# A nanobody against the RNA-binding protein KhpA

One arginine stood out in the site studied here on KhpA, an RNA-binding protein from Bacillaceae. It projected from a helix, beside two more arginines in a loop, and the starting nanobody's CDR3 met it with several backbone hydrogen bonds. No binding was measured for this work, and every structure and outcome is a computed prediction.

Target sequence: MGQTIELVKTLVKALVEHPEEVHVTEQVQEREVRFRLTVHPEDIRHVIGRRGRTIQAIRTVVAAAMASPGMRIHLEVHQREGVEE

Starting nanobody: QVQLQESGGGLVQAGGSLRLSCATSTHLSSNYAVAWFRQAPGKEREFVAVLPLRGGLTDYANSVKNRFTISRDNAKNTVYLQMNSLKPEDTAVYYCAALDLVPRDDGGPPEPNWGQGTQVTVSS

The two are predicted to dock like this:
């Protein structure tokens, strides 16, 4: 089930200054799909957009791509964390 | 409000090629992405290809990789989907969609603008 996740990655990479730091994971439940977007801290604002409208735009096209009526799409944006801590 | 019109569909033999066009009513800024979707009868709509207009990588559904190419002609306000090595499984109505990735605060809901669709039929 990776085709929608690739759409998300492509859109996010087009918005950020550090596309190599973009990471996306997907968790599917019965009526919900949750995408966890990890980006460079400086890019959080570019993905969210003013008043959250950019991340909302991404959500709407992802919902269209999922083709699953009644499925709730949730996008979470997180900054990259250091694993060596 | 941006309006989109698809064209270029038709009937083609397996192994053949078609080029779909998605003409937009106005020039789309680099804040947009254009995507193609398709829907076969009785099936769910599926993603086919996406082109962010700001630049960067295009992407494709696995089922069409290496056979389909999405591109843009800025001079004509048109995005294309070149479809090669067509298979009967590619039979569907194809839709283009435009999404403003940096929507204005005073705009309506940040939703894609959709075309009406164009039929592609691939005979075996």
């Amino acid at each position: 089930m990776g085709q929608t996740i690739e759409l998300v990655k492509t859109l996010v990479k087009a918005l950020v200054e550090h596309p190599e730091e973009v990471h996306v994971t997907e968790q599917v439940q019965e009526r919900e799909v949750r995408f966890r977007l990890t980006v460079h801290p400086e890019d959080i604002r570019h993905v969210i957009g003013r008043r959250g409208r950019t991340i909302q735009a991404i959500r709407t096209v992802v919902a269209a791509a999922m083709a699953s009526p009644g499925m709730r799409i949730h996008l979470e944006v997180h900054q990259r964390e250091g694993v060596e801590e | 409000q941006v309006q989109l019109q698809e064209s270029g569909g038709g009937l083609v033999q397996a192994g053949g090629s078609l080029r779909l066009s998605c003409a937009t009513s106005t020039h789309l800024s680099s804040n947009y992405a254009v995507a193609w979707f398709r829907q076969a009868p009785g099936k769910e709509r599926e993603f086919v290809a996406v082109l962010p207009l700001r630049g960067g990588l295009t992407d494709y559904a696995n089922s069409v990789k290496n056979r389909f190419t999405i591109s843009r002609d800025n001079a004509k306000n048109t995005v294309y989907l070149q479809m090669n090595s067509l298979k009967p499984e590619d039979t569907a109505v194809y839709y283009c969609a435009a999404l403003d990735l940096v929507p204005r605060d005073d705009g309506g809901p940040p939703e894609p603008n959709w075309g009406q669709g164009t039929q592609v039929t691939v005979s075996s």

Residues are numbered sequentially along each chain, without an antibody numbering scheme. The arginine was the target's Arg53, and its neighbours were Arg50 and Arg51. The binder's CDR3 also covered the target's helical surface from Thr54 to Val61 and reached Leu11 and Leu15, while CDR2 lay against Leu7, Thr10 and Ala14. Each design carried one substitution and was compared with the current lead, initially the starting nanobody.

## 1. Asp59→Glu

Asp59→Glu, in CDR2, was predicted to bind better and became the current lead. The aspartate had packed on and hydrogen-bonded to the target's Thr10, close to the like charge of Glu6. Glutamate lost the hydrogen bond and remained near that charge, but packed on both residues, so its extra methylene may have improved the fit. Elsewhere, the binder's Glu44 gained a hydrogen bond to the target's Ser68.

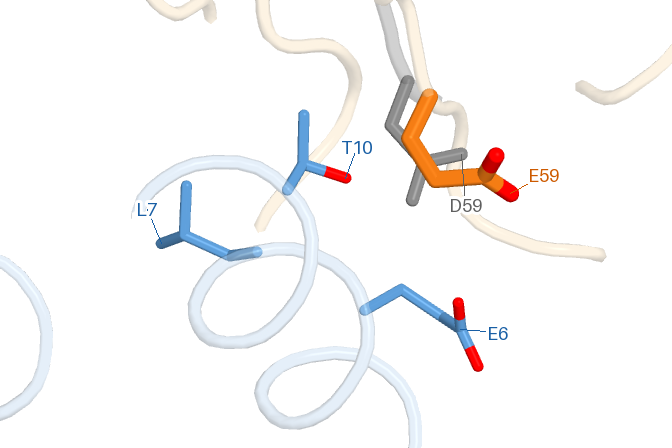
Asp59→Glu, with the old side chain in gray, the new in orange and the target's Glu6, Leu7 and Thr10 in blue. Only one of the repeated predictions is pictured each time, with dashes for its possible hydrogen bonds; the discussion ignores those that don't recur across predictions.

## 2. Leu101→Met

In CDR3, Leu101→Met was predicted to be tolerated, without advantage, and leucine was retained. Both side chains packed on the target's Leu11 and Leu15, and the backbone hydrogen bond to Thr54 persisted. Flexible, nonpolar methionine apparently suited this patch equally well. The binder's Glu44 lost its bond to Ser68, suggesting that this bond mattered little.

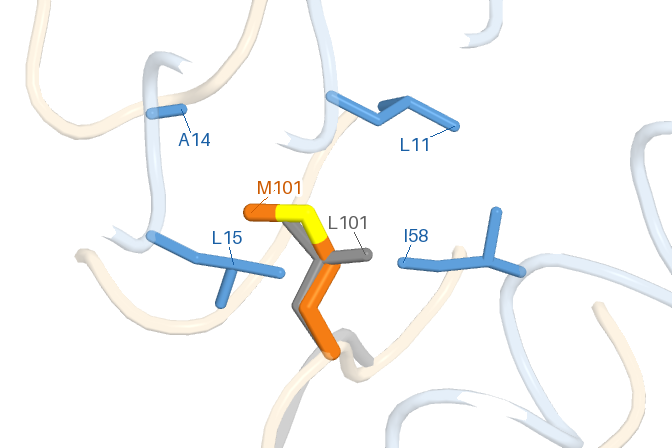
Leu101→Met beside the target's Leu11, Ala14, Leu15 and Ile58.

## 3. Pro109→Arg

Pro109→Arg, also in CDR3, gave a predicted loss and was discarded. Proline had only grazed the target's Arg53, whereas arginine placed a positive charge near the target's Arg59. Repulsion, or the removal of proline's restraint on the loop, could account for the result. Several framework contacts also disappeared.

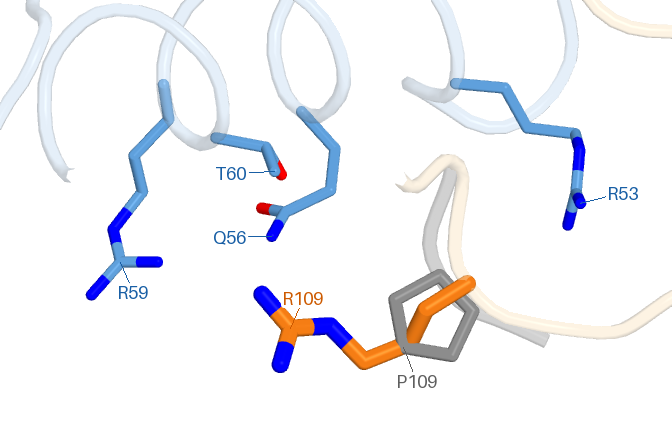
Pro109→Arg with the target's Arg53, Gln56, Arg59 and Thr60.

## 4. Asp105→Arg

The CDR3 design Asp105→Arg was predicted to bind far worse than the current lead. Aspartate had packed on the target's Arg50 and formed a salt bridge with it; arginine made only a backbone hydrogen bond to Arg53. A positive charge was probably unwelcome among the target's arginines, and a new salt bridge from the binder's Asp106 to Arg53 did not compensate.

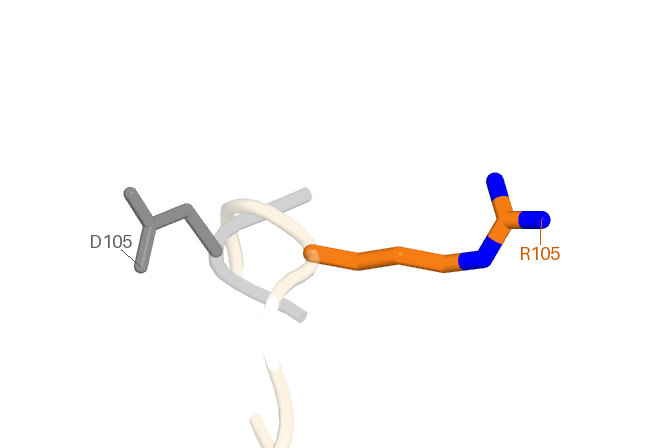
Asp105→Arg, with the old binder laid onto the new pose and no target residue close enough to draw.

## 5. Arg104→Tyr

Arg104→Tyr, one position earlier in the loop, was predicted to be damaging and was not kept. The arginine had made a backbone hydrogen bond to the target's Arg53, while tyrosine had no stable contact. Since that bond involved main-chain atoms, the aromatic ring may have acted indirectly, by altering the loop's shape.

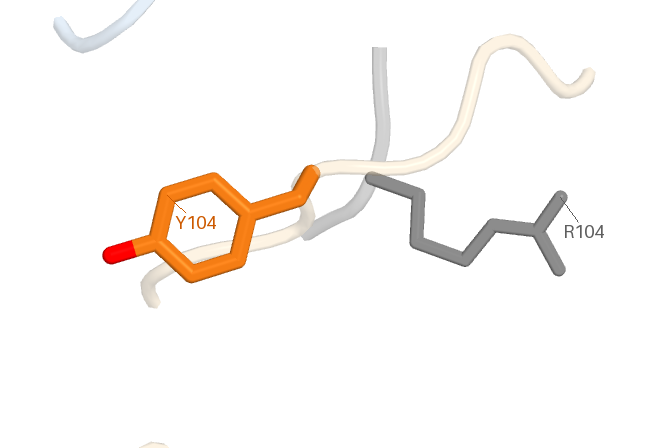
Arg104→Tyr, with no target residue near enough to be shown.

## 6. Asp105→Trp

A large predicted loss followed Asp105→Trp, leaving the current lead unchanged. The salt bridge and packing with the target's Arg50 vanished, and tryptophan merely brushed Arg53. The binder's Asp106 again paired with Arg53, and some framework contacts were lost. The bulky, rigid indole presumably could not settle where aspartate had.

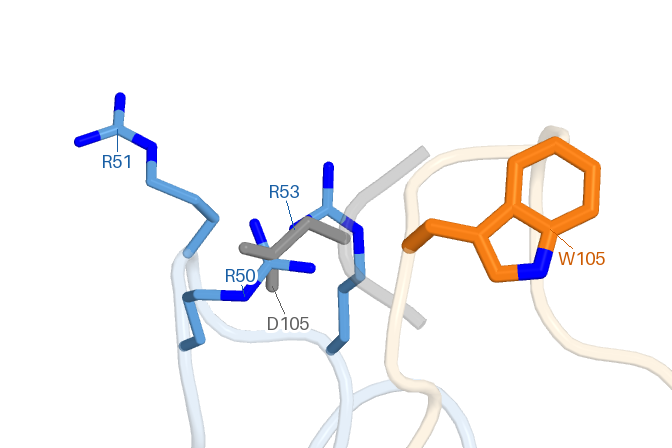
Asp105→Trp with the target's Arg50, Arg51 and Arg53.

## 7. Leu99→Gly

Leu99→Gly, in CDR3, was predicted to bind worse and was set aside. Leucine had packed on the target's Ala57 and Val61, which lie one helical turn apart. Glycine, lacking a side chain, made no lasting contact and probably left this nonpolar surface poorly covered. The binder's Phe37 also lost its packing on Val61.

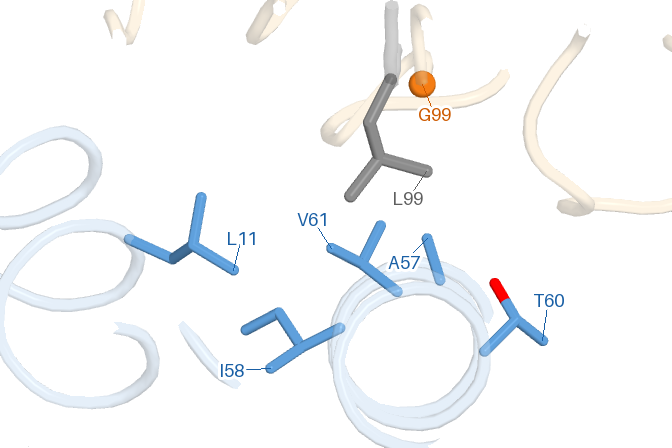
Leu99→Gly opposite the target's Leu11, Ala57, Ile58, Thr60 and Val61.

## 8. Arg54→Leu

In CDR2, Arg54→Leu produced a predicted loss, so arginine stayed. It had formed a hydrogen bond with the backbone of the target's Ala14, a residue that leucine scarcely reached. A leucine side chain cannot donate such a bond, which offers a likely explanation.

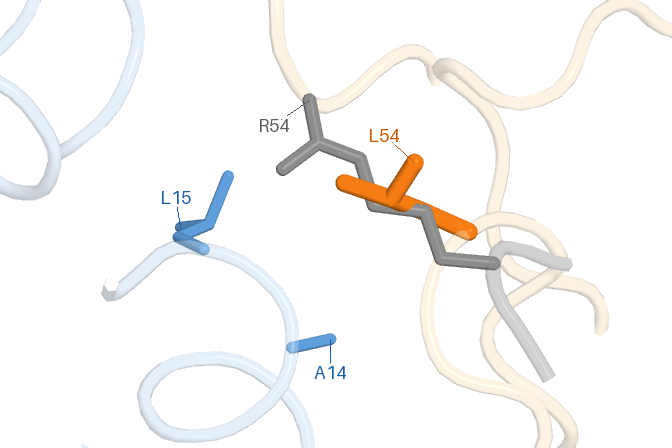
Arg54→Leu near the target's Ala14 and Leu15.

## 9. Pro110→Met

The CDR3 substitution Pro110→Met was predicted to be severely damaging and was rejected. Proline had packed on the target's Arg53, Gln56 and Ala57, with a backbone hydrogen bond to Thr60. Methionine preserved all of these except the Ala57 contact, although some framework contacts also lapsed. The size of the effect suggested that the compact ring both fitted the helix and held the loop in shape.

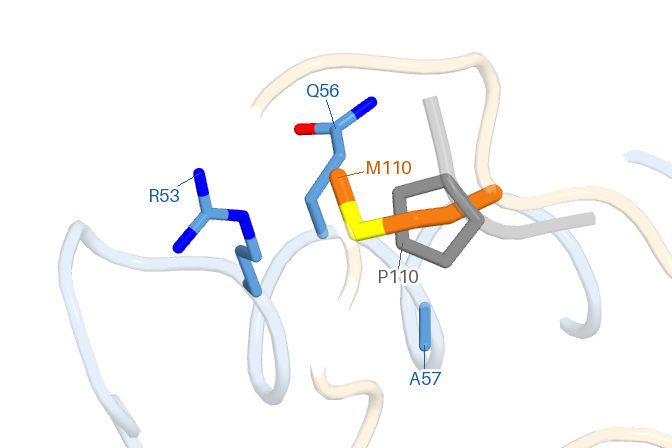
Pro110→Met against the target's Arg53, Gln56 and Ala57.

## 10. Leu101→Ile

With Leu101→Ile, the nanobody was predicted to bind much worse, and leucine again stayed. Isoleucine kept the packing on the target's Leu15 and the backbone bond to Thr54, but no longer reached Leu11; the binder's Pro103 gained packing on Thr54. Because methionine had been tolerated, branching next to the backbone was a plausible cause, which hydrophobicity alone could not offset.

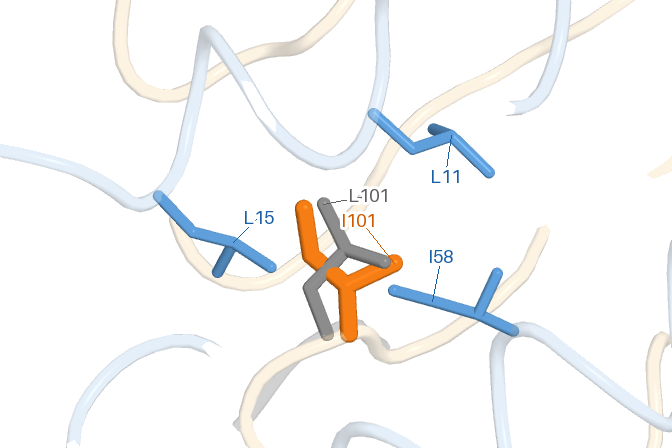
Leu101→Ile with the target's Leu11, Leu15 and Ile58.

## 11. Pro52→Ile

Pro52→Ile, in CDR2, brought a large predicted loss and was dropped. Isoleucine retained proline's packing on the target's Thr10 and Ala14 and added Leu11, while the binder's Glu111 lost contact with Thr60. These changes did not readily explain the outcome. Proline may have been needed for the conformation of CDR2.

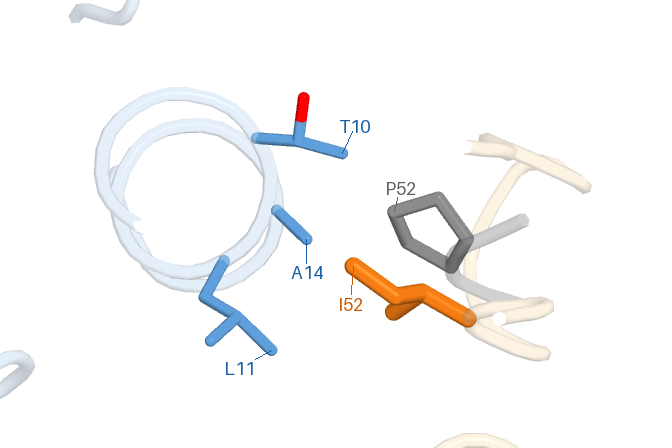
Pro52→Ile beside the target's Thr10, Leu11 and Ala14.

## 12. Asp106→Thr

Asp106→Thr, in CDR3, was predicted to be neutral and was not adopted. Aspartate had made no persistent contact, whereas threonine formed a backbone hydrogen bond to the target's Arg53. The binder's Arg45 also bonded to the backbone of the target's Ala64. Additional hydrogen bonds thus brought no net benefit, perhaps because exposed polar groups are already well satisfied by water.

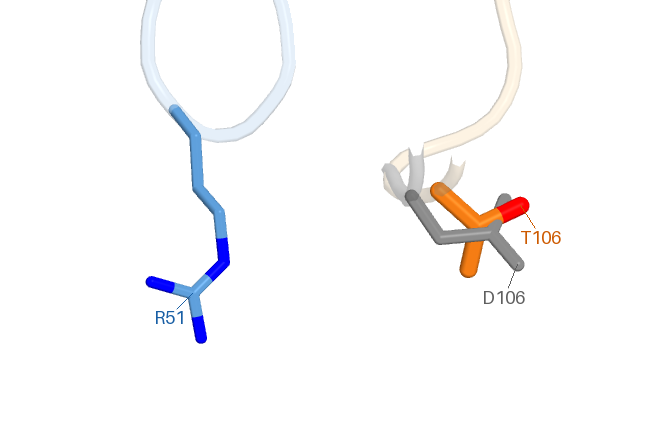
Asp106→Thr near the target's Arg51.

## 13. Asp105→Leu

Asp105→Leu was predicted to be tolerated, and the current lead stood. Leucine gave up the salt bridge to the target's Arg50 but packed on both Arg50 and Arg51, whose side chains offer nonpolar stems. A negative charge was therefore not essential. Unlike arginine and tryptophan, leucine maintained contact with this target loop, which may have been the more important requirement.

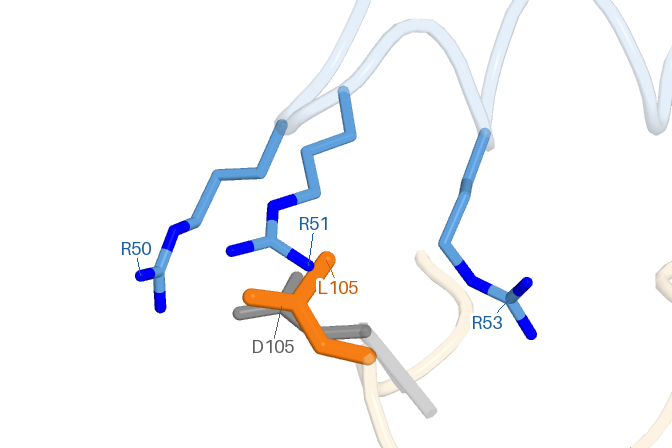
Asp105→Leu with the target's Arg50, Arg51 and Arg53.

## 14. Arg54→Tyr

The CDR2 design Arg54→Tyr was predicted to bind far worse and went no further. No reliable pose was obtained, so its contacts could not be interpreted. Together with the leucine result, this suggested a preference for the long, flexible arginine that had hydrogen-bonded to the backbone of the target's Ala14.

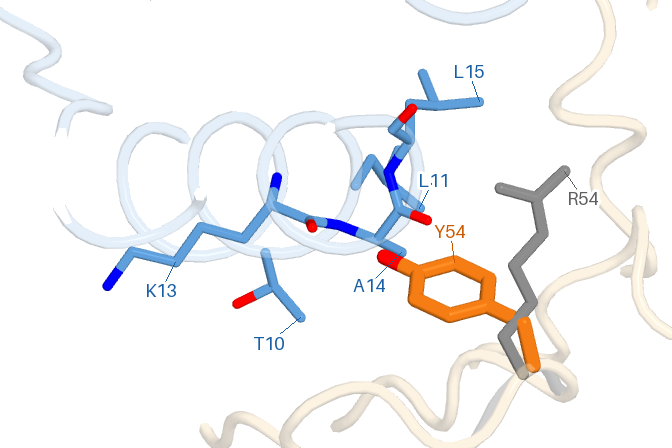
Arg54→Tyr laid onto the earlier design's pose, with the target's Thr10, Leu11, Lys13, Ala14 and Leu15.

## 15. Leu99→Ile

Leu99→Ile gave a predicted gain and joined Glu59 in the current lead. Isoleucine packed on the target's Ala57 and Val61, just as leucine had, but the framework contacts shifted. The binder's Phe37 moved from the target's Val61 to Ala64, Phe47 from Gln3 to Ala65, and Glu44 from a bond with Ser68 to packing on Ala67. The different branching may have seated the framework better on this alanine-rich surface.

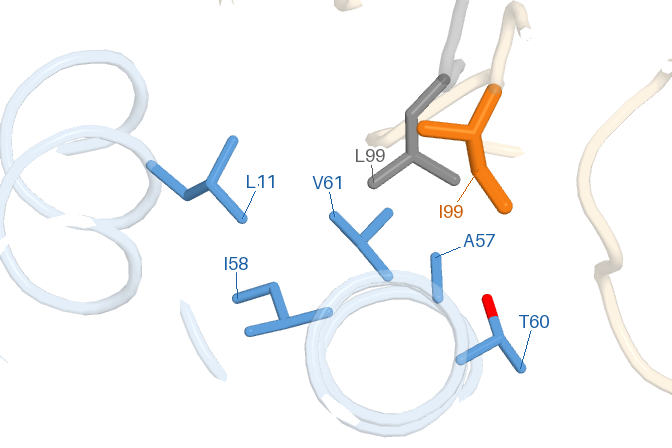
Leu99→Ile facing the target's Leu11, Ala57, Ile58, Thr60 and Val61.

## 16. Pro112→Leu

Near the end of CDR3, Pro112→Leu was predicted to be advantageous and was carried forward. Both residues packed on the target's Thr60. The binder's Ile99 now reached Thr60 too, while Trp114 lost its contact with Ala64. A larger side chain or a freer backbone may have allowed closer packing around the threonine.

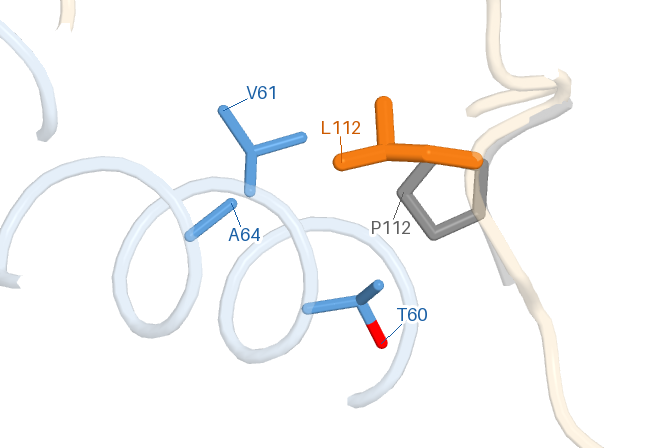
Pro112→Leu with the target's Thr60, Val61 and Ala64.

## 17. Arg104→Asp

Arg104→Asp left predicted binding about the same, and arginine was retained. The backbone hydrogen bond to the target's Arg53 was lost, and aspartate lay only marginally against Arg50. However, the binder's Asp105 gained a salt bridge to Arg53, and Trp114 regained Ala64. Such compensation, absent with tyrosine, might explain why the two substitutions fared differently.

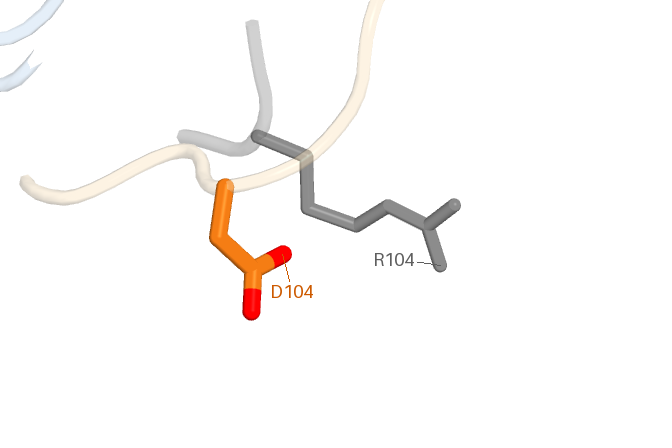
Arg104→Asp, with no target residue within drawing distance.

## 18. Leu112→Ile

Leu112→Ile was predicted to be highly damaging, and leucine remained. Leucine had packed on the target's Thr60, but the isoleucine design yielded no trustworthy pose for comparison. Branching beside the backbone may have been unsuitable here, though that explanation was conjectural.

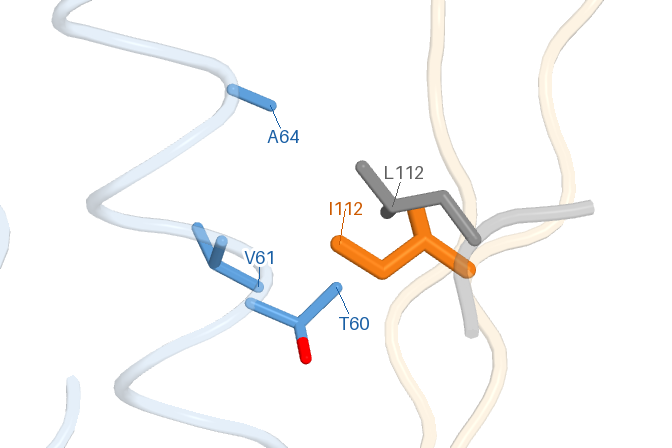
Leu112→Ile alongside the target's Thr60, Val61 and Ala64.

## What the predictions favor on KhpA

The best design overall was design 16, carrying Asp59→Glu + Leu99→Ile + Pro112→Leu. It was predicted to bind far better than the starting nanobody, and its interface was modelled with confidence.

Final sequence: QVQLQESGGGLVQAGGSLRLSCATSTHLSSNYAVAWFRQAPGKEREFVAVLPLRGGLTEYANSVKNRFTISRDNAKNTVYLQMNSLKPEDTAVYYCAAIDLVPRDDGGPPELNWGQGTQVTVSS

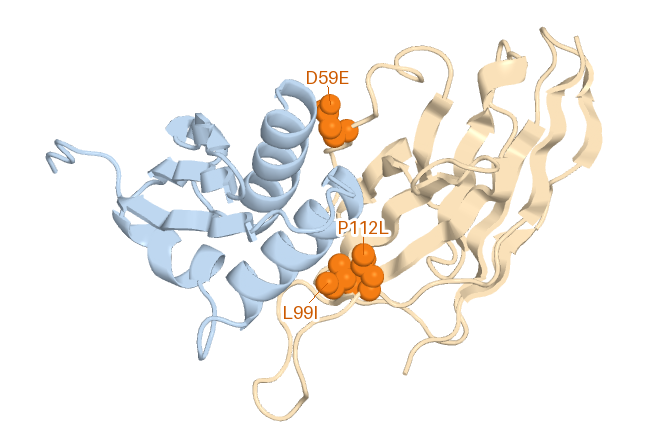
The whole final complex, with the target in pale blue, the binder in pale orange and the side chains that differ from the start as orange spheres.

The predictions favored closely fitted nonpolar side chains on the target's helices. The binder's Ile99 covered the target's Ala57, Thr60 and Val61, Leu112 met Thr60, and leucine or methionine at position 101 suited the patch around Leu15. The framework's Phe37 and Phe47 extended this surface to Ala64, Ala65 and Leu7. Shape mattered, since isoleucine improved on leucine at binder position 99 but was strongly disfavored at 101 and 112.

The target's Arg53 was held largely through backbone hydrogen bonds from the binder's Arg104, Gly107 and Gly108, with Pro103 and Pro110 packed against it. Beside the target's Arg50, binder position 105 accepted aspartate or leucine. In CDR2, the predictions favored Pro52 against the target's Thr10 and Ala14, arginine at position 54, and glutamate over aspartate at 59.

They argued against replacing the binder's prolines at 52, 109 and 110 with the larger residues tried, removing the side chain at 99, introducing the aromatics tested at 54, 104 and 105, and adding positive charge at 105 or 109, near the target's own arginines.